Stepwise redesign of a nanobody against a DUF5611 domain-containing protein

The target is a DUF5611 domain-containing protein from Methanomicrobiales, and the binder is a nanobody; residues are numbered sequentially along each chain.

Target sequence: MQEYPIKRGLTKDLETRAVSELKNCFGVAPEKTGKGYRIAFGALKRLDVIIGAGGKTVTIDTESDLSATDVVIIDTNKRFRKFLDAVTGFSTKERVKRAKSAAEG

Starting nanobody, the first incumbent: EVQLVESGGGLVQAGDSLRLSCTASGRIFSRRIIAWFRQAPGKEREFVSVILRSGAYTDYADSVRGRFSISADSAKNTVYLQMNSLKPEDTAVYYCAVLPHKTGLISLFEKDYDHWGQGTQVTVSS

This is the structural model for those sequences.
């Protein structure tokens, strides 16, 4: 389970953007859950997207398919990074840097 | 149990090459995703490179891209980091680490890696 901050200016419509980007990036319609949205795709038996208060964060929880092939893992990872980039407004490298700064801070 | 052992560190001069090895024992090499991290004196540990065990996917930190190359030899349960054109800034303890096999995503976050080697020192003199 990993929490990601949302870039200033993108917090207002986080939930709508998360739903649309799940469909855009993974090609599947999410199921609404009590705490957020859920899909299954590729190397992920389950990808849960939980919307944080005020649209300030999104929390990701996953369960992997251990039988997934390398091609499927690579494709799933590419789509997931694209999804997070679009939803959060930060690149993968920016997300790593921000996580380290928060731990230090 | 699971063990990772790094080797191949040493003292070299700027511009030299060095090859690090990370050898796994036990169930660790059922893990698909292996990475190198490094920690320079007085700094936080930082991502260097990651590989999907098959060799089909690799990624690098920008500071080493084009100079370092990661590879795997499944027969030897070993991952290598070839370090070319070494700079004094590359001086660090280098660690290999593996992601949990329940992870279907390729992470660059050190906190997601659950098994770590003891580290091998690389010192690059100018």
């Amino acid at each position: 389970m990993q929490e990601y901050p949302i870039k200033r200016g993108l917090t207002k419509d986080l939930e709508t953007r998360a739903v649309s980007e799940l469909k855009n990036c993974f090609g599947v319609a999410p199921e609404k859950t009590g705490k957020g949205y859920r899909i299954a795709f590729g190397a992920l038996k389950r990808l849960d997207v939980i919307i944080g208060a005020g649209g300030k964060t999104v929390t990701i929880d996953t369960e992997s398919d251990l039988s997934a092939t390398d091609v499927v893992i690579i494709d799933t990872n590419k789509r997931f990074r694209k999804f997070l980039d679009a939803v959060t407004g930060f690149s993968t490298k920016e997300r790593v840097k921000r996580a380290k700064s928060a731990a230090e801070g | 149990e699971v063990q990772l052992v790094e080797s191949g560190g040493g003292l070299v001069q700027a511009g030299d090459s060095l090859r690090l090895s990370c050898t796994a024992s036990g169930r660790i090499f059922s893990r698909r995703i292996i990475a190198w991290f490094r920690q320079a004196p007085g700094k936080e540990r930082e991502f260097v490179s990651v590989i999907l065990r098959s060799g089909a996917y690799t990624d690098y930190a920008d500071s080493v891209r084009g100079r370092f190359s990661i590879s795997a030899d499944s027969a030897k349960n070993t991952v290598y980091l070839q370090m070319n054109s070494l700079k004094p800034e590359d001086t660090a303890v280098y660690y290999c680490a593996v992601l949990p096999h329940k992870t279907g995503l390729i992470s660059l976050f050190e906190k997601d890696y659950d098994h770590w080697g003891q580290g091998t020192q690389v010192t690059v003199s100018s």

The structures and effects described here are computed, not measured, and real binding may differ.

The first step is G104D, in CDR3. In the starting design G104 has no side chain to offer and only grazes the target's A43, L44, S64 and I73. Taken alone, the G104D variant may well bind the target less tightly than the incumbent, by prediction, so glycine stays. D104 is modelled against the target's S64 and I73, and its backbone hydrogen-bonds to S64 and N77. The added contacts do not bring a better result; a likely reason is that a charged side chain is a poor partner for the apolar I73.

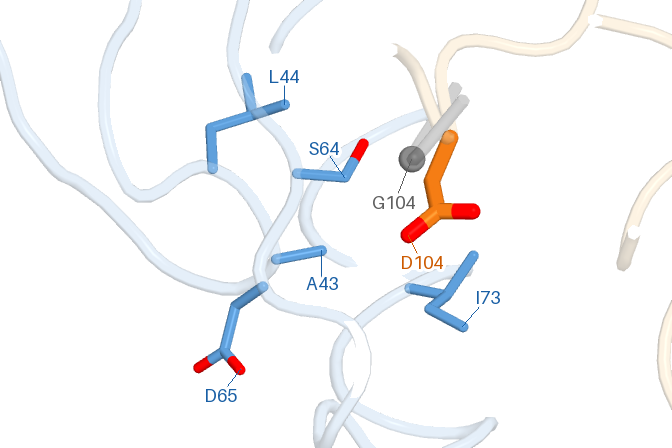
Close-up of G104D with the target's A43, L44, S64, D65 and I73; the old side chain is gray, the new one orange and the target's residues blue. In every panel, a dashed line is a polar contact in that particular model; the text follows the consensus of the predictions, so the two can differ.

The next step joins two swaps, S54H/I106T. S54, in CDR2, hydrogen-bonds to the target's D70. I106, in CDR3, lies against the target's I73 and N77, while its backbone hydrogen-bonds to N77 and R81. The S54H/I106T variant shows much poorer predicted binding, and the incumbent is kept. Neither new residue is placed reliably enough for its contacts to be read. Threonine is smaller and more polar than isoleucine, which may cost apolar contact at 106, but the pair does not show which swap does the harm.

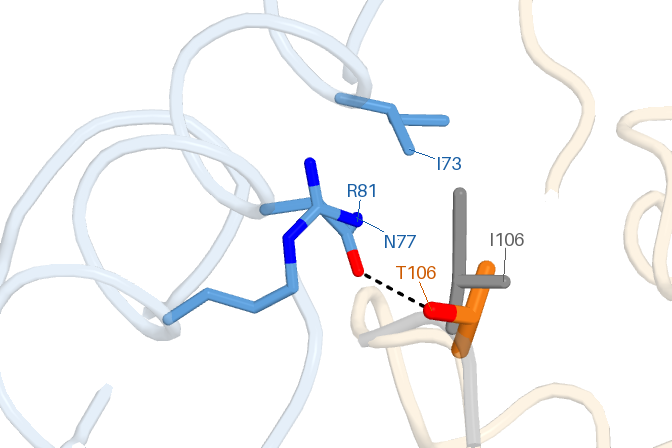
Close-up of I106T with the target's I73, N77 and R81.

Position 106 is then changed by itself, to another aliphatic residue of the same size. I106 still has the contacts just described, with the target's I73, N77 and R81. The binder is changed by I106L. What follows for binding is a predicted impairment, and isoleucine remains. L106 keeps its place against the target's N77 and a backbone hydrogen bond to it, but loses both the contact with I73 and the backbone bond to R81. Those losses probably outweigh the preserved apolar character: here the shape of the side chain seems to matter as well as its greasiness.

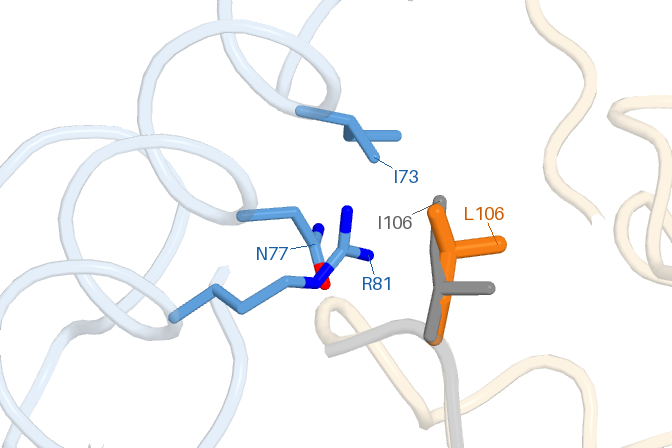
Close-up of I106L with the target's I73, N77 and R81.

The following step is S54A/L105G. S54 is the partner of the target's D70, as before. L105, in CDR3, rests on the target's L44, T76 and F80. Following S54A/L105G, the binder–target complex shows strongly impaired binding in the prediction, and both swaps are dropped. The new residues have no dependable placement. Alanine cannot make the side-chain hydrogen bond to D70, and glycine gives up all of leucine's apolar bulk; either loss, or both, could lie behind the result.

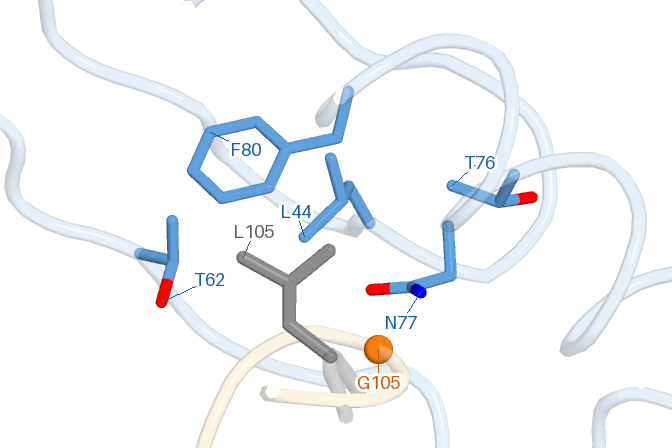
Close-up of L105G with the target's L44, T62, T76, N77 and F80.

L105 changes again in L52Q/L105P, this time with a CDR2 neighbor. L52 sits against the target's D70 and I74, and L105 still covers L44, T76 and F80. Taken as a pair, these swaps may well leave the nanobody binding the target far less tightly than the incumbent, according to the model, and they are not carried forward. Once more the new contacts cannot be read with confidence. The pair replaces one apolar side chain with a polar one and another with a smaller, rigid one, so a loss of apolar contact is a plausible cause, though it cannot be assigned to either position.

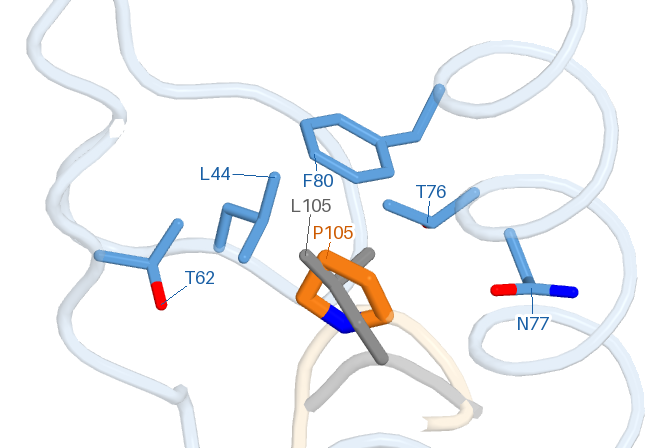
Close-up of L105P with the target's L44, T62, T76, N77 and F80.

L52G tests position 52 without a companion. The leucine it removes lies on the target's D70 and I74. The L52G variant shows poorer predicted binding, and L52 stays. G52 has only slight contact with D70. Nearby, the backbones of the binder's R53 and S54 gain hydrogen bonds to D70, and that of G104 gains one to N77, while R32 loses its bond to the backbone of the target's A68. The new backbone bonds do not seem to make up for the missing apolar side chain.

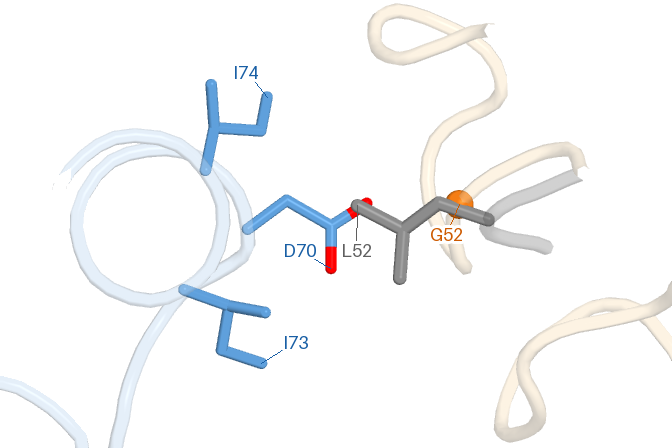
Close-up of L52G with the target's D70, I73 and I74.

The same leucine, with the same contacts to the target's D70 and I74, is next replaced by a polar residue. The binder is changed by L52N. What follows for binding is again impairment, as predicted, and the incumbent is unchanged. N52 has only weak contact with D70 and I74, although the backbone of the binder's G104 gains a hydrogen bond to the target's N77. Asparagine is smaller than leucine and polar, which probably suits the apolar I74 less well.

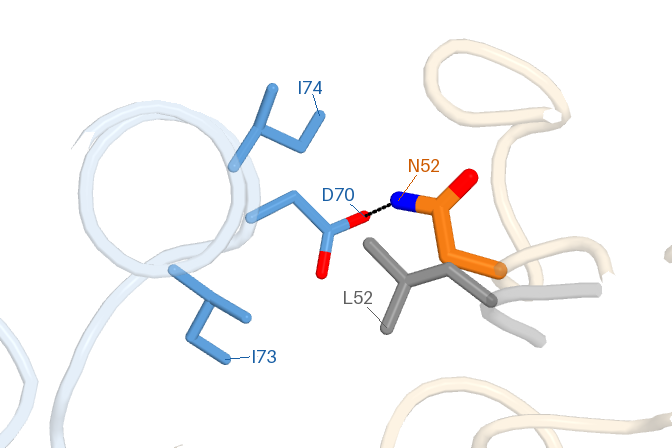
Close-up of L52N with the target's D70, I73 and I74.

The next step, L105K/L108Y, changes two CDR3 leucines. L105 covers the target's L44, T76 and F80, and L108 lies against T92. Following L105K/L108Y, the binder–target complex shows impaired binding in the model, and neither swap is kept. K105 retains only F80. Y108 stays on T92 and adds a hydrogen bond to the target's R81, while the backbone of the binder's I106 loses its bond to N77. A charged lysine is an awkward replacement among apolar neighbors, which may explain the result, but the effect of L108Y is not separated from it.

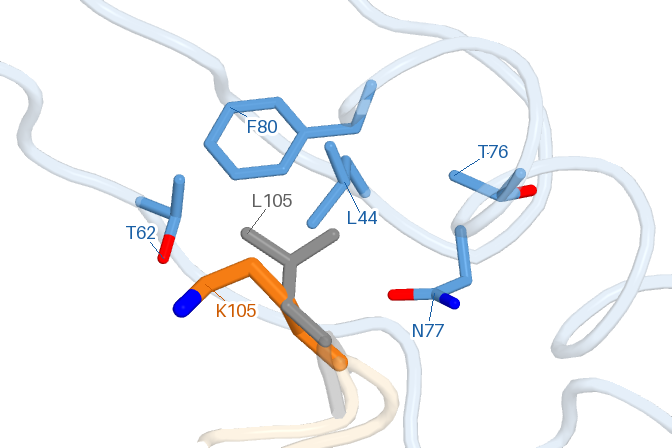
Close-up of L105K with the target's L44, T62, T76, N77 and F80.

H101R/G104L returns to position 104 with a different kind of side chain. Both residues are in CDR3: H101 makes slight contact with the target's S64 and L66, and G104 with A43, L44, S64 and I73. Taken together, these swaps may well make the nanobody bind the target far more tightly than the incumbent, the model suggests, and both are carried forward. L104 now rests on the target's S64, L66 and I73, and its backbone hydrogen-bonds to S64 and N77. R101 only grazes L66. The binder's L52 also reaches I73, whereas F109 loses Y4. Apolar leucine against L66 and I73 is the likelier source of the gain, but H101R is not tested apart from it.

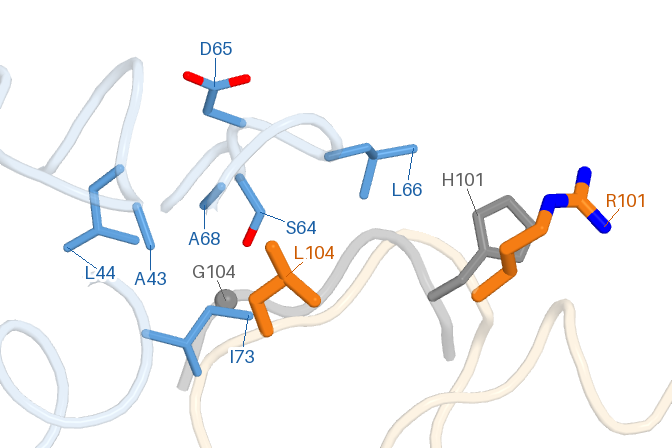
Close-up of G104L and H101R with the target's A43, L44, S64, D65, L66, A68 and I73.

T58P/L99Q comes next. Neither T58, in CDR2, nor L99, in CDR3, has a steady contact with the target. The T58P/L99Q variant shows better predicted binding, and it becomes the incumbent. P58 and Q99 do not touch the target steadily either. Elsewhere, the binder's Y57 gains the target's K78 but loses its hydrogen bond to R81, and R32 loses its bond to the backbone of L66. The contacts do not explain the improvement, nor do they show how the two swaps share it.

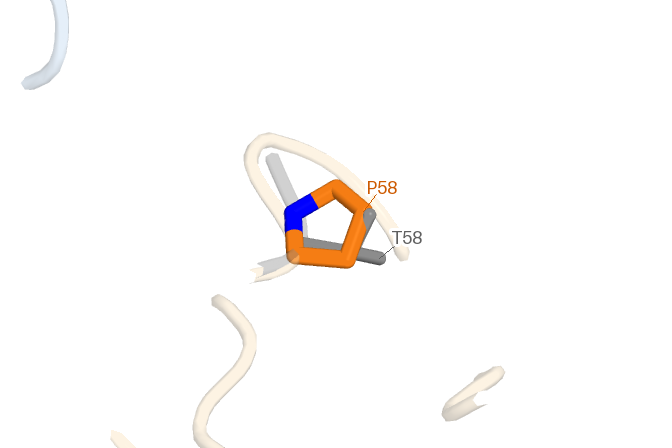
Close-up of T58P, where no target residue is close enough to be drawn.

The next swap is in CDR3, at F109, whose ring lies on the target's R95, V96 and A99. The binder is changed by F109L. What follows for binding is a predicted enhancement, and leucine joins the incumbent. L109 keeps V96 and A99 and gives up R95. An aliphatic side chain appears to suit these two small apolar residues, and the aromatic ring is evidently not needed there in the model.

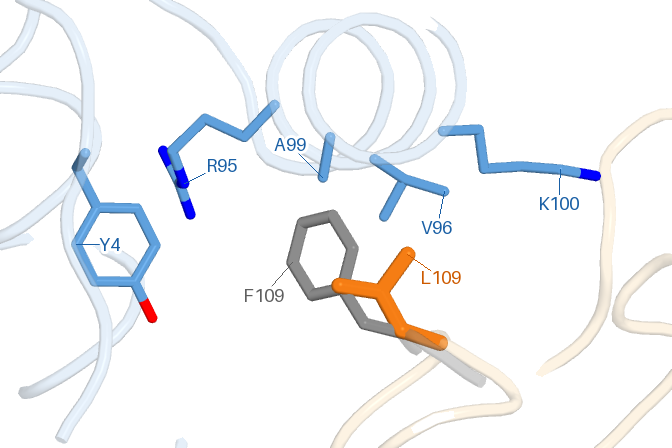
Close-up of F109L with the target's Y4, R95, V96, A99 and K100.

A56L/T103L enlarges two residues at the edge of the contact. A56, in CDR2, only brushes the target's D70 and I74, and T103, in CDR3, does the same with S64. Following A56L/T103L, the binder–target complex shows essentially unchanged binding by prediction, and the incumbent stays as it is. L56 now rests on I74, while L103 still has only slight contact with S64. Extra apolar contact with I74 thus brings no visible net gain, though one swap could be masking the other.

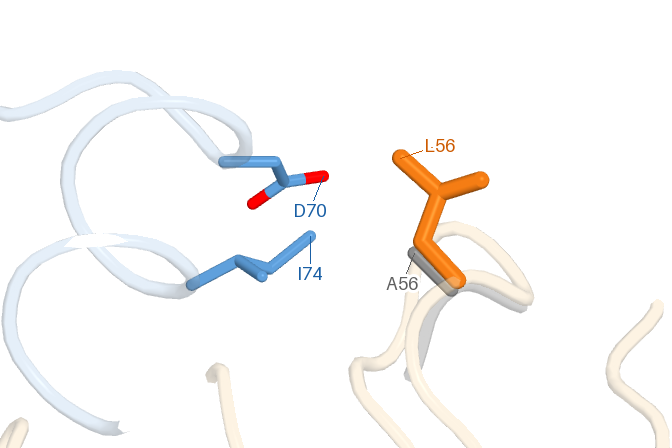
Close-up of A56L with the target's D70 and I74.

S54T/I106S revisits two earlier positions. S54 hydrogen-bonds to the target's D70; in the present incumbent, I106 lies against N77 and its backbone bonds to N77. Taken as a pair, these swaps may well give a nanobody that binds the target less tightly than the incumbent, on the model's estimate, so both are set aside. T54 keeps the bond to D70 and also rests on it. S106 hydrogen-bonds to N77 and R81. Against this, the binder's R32 loses its salt bridge with D70, and L52 loses I74. New polar bonds may not repay the lost apolar and charged contacts.

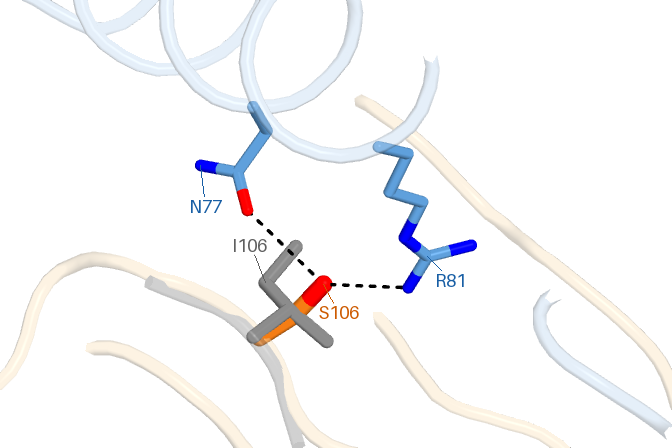
Close-up of I106S with the target's N77 and R81.

K102Y/I106L also changes CDR3 twice. The backbone of K102 hydrogen-bonds to the target's S64, and I106 holds N77 as in the previous step. The K102Y/I106L variant shows predicted binding about equal to the incumbent's, which is retained. Y102 has slight contact with S64 and L66 but loses the backbone bond. L106 keeps its backbone bond to N77, the binder's Y57 gains contact with N77, and L52 loses I74. Gains and losses may simply offset each other. I106L looked harmful by itself in the starting design, so its cost may depend on its surroundings.

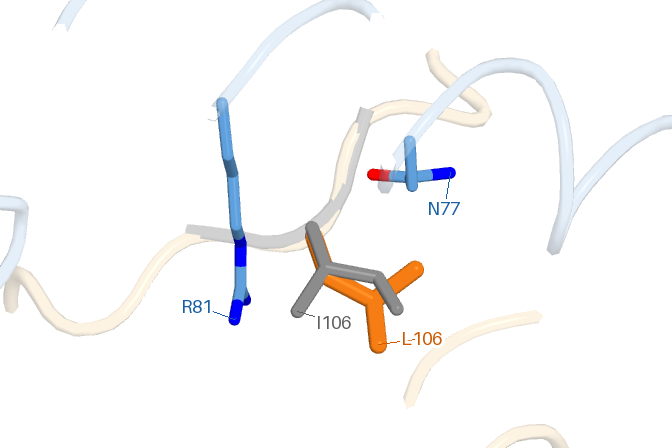
Close-up of I106L with the target's N77 and R81.

I106L appears again in L52T/I106L. L52 now lies against the target's D70, I73 and I74, and I106 against N77. The binder is changed by L52T/I106L. What follows for binding is a large predicted impairment, and both original residues stay. T52 retains only I74, whereas L106 keeps both its contact with N77 and its backbone bond. The smaller, more polar threonine is therefore the likelier cause, although a joint effect cannot be excluded.

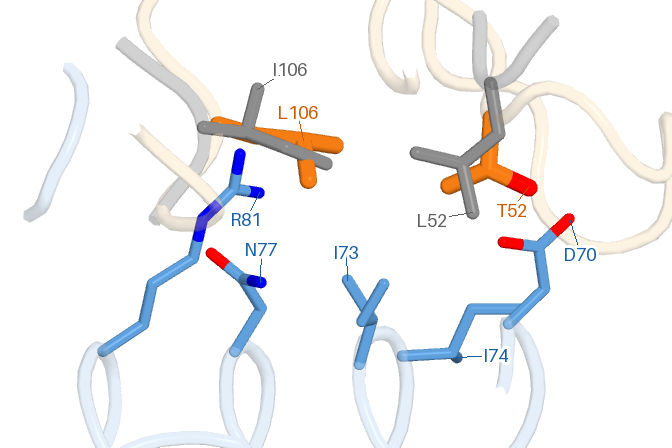
Close-up of L52T and I106L with the target's D70, I73, I74, N77 and R81.

L104Q asks whether a polar side chain of similar length can replace the leucine at 104, which rests on the target's S64, L66 and I73 while its backbone bonds to S64 and N77. Following L104Q, the binder–target complex shows impaired binding by prediction, and L104 remains. Q104 keeps both backbone bonds and the contacts with S64 and I73, and it gains A43 but loses L66. Since the backbone bonds survive, the polar side chain is the probable drawback.

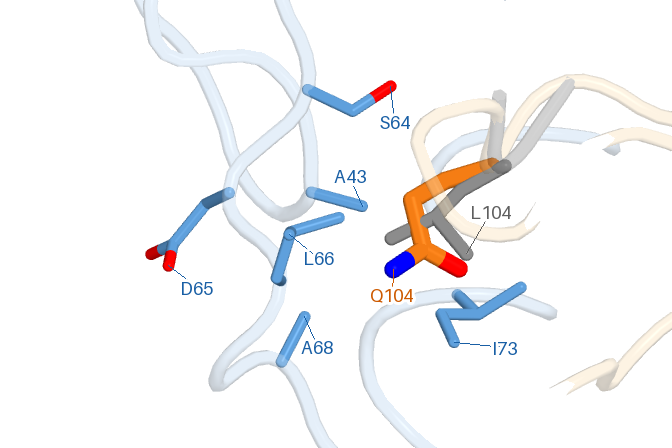
Close-up of L104Q with the target's A43, S64, D65, L66, A68 and I73.

The best design is therefore the incumbent carrying H101R, G104L, T58P, L99Q and F109L, predicted to bind far better than the starting nanobody.

Final nanobody: EVQLVESGGGLVQAGDSLRLSCTASGRIFSRRIIAWFRQAPGKEREFVSVILRSGAYPDYADSVRGRFSISADSAKNTVYLQMNSLKPEDTAVYYCAVQPRKTLLISLLEKDYDHWGQGTQVTVSS

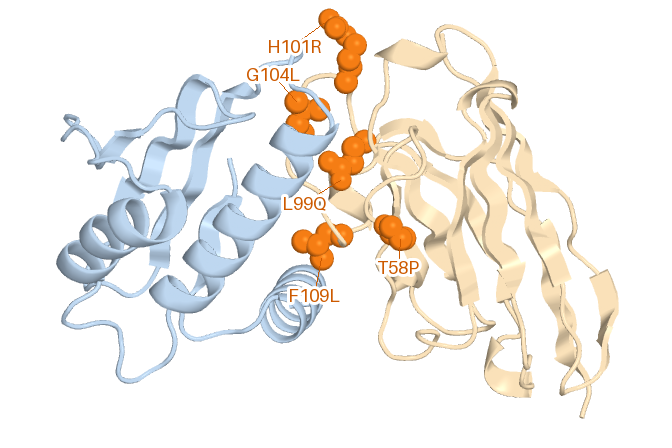
The whole final complex, with the target pale blue, the binder pale orange and the side chains that differ from the start shown as orange spheres.

The predictions favor a binder that meets this target with well-placed apolar side chains, framed by polar and charged contacts. Position 104 wants a leucine, which lies on the target's S64, L66 and I73: aspartate is predicted to be worse than glycine there, and glutamine worse than leucine. Position 52 also wants leucine, against D70, I73 and I74; glycine and asparagine each weaken the predicted binding by themselves, and the pairs containing glutamine or threonine fare much worse. At 109, leucine is favored over phenylalanine beside V96 and A99.

Other lessons are less certain. Leucine at 105, near L44 and F80, is best kept, since glycine, proline and lysine all accompany poorer predictions, but always with a second swap. Isoleucine is the safer choice at 106, although leucine seems tolerated alongside K102Y. Serine at 54 bonds to D70, and no replacement improves on it, but each was tried only in a pair. The benefit of T58P/L99Q is worth keeping without a contact-based explanation.

Charge should complement the target. In the final model, the binder's D59 pairs with R81, D62 with K93, and R32 with D70; none of these three was varied, so their importance is inferred from the contacts alone. What to avoid is a polar or charged side chain at 104, a small or polar one at 52, and the assumption that an added hydrogen bond will pay for lost apolar contact.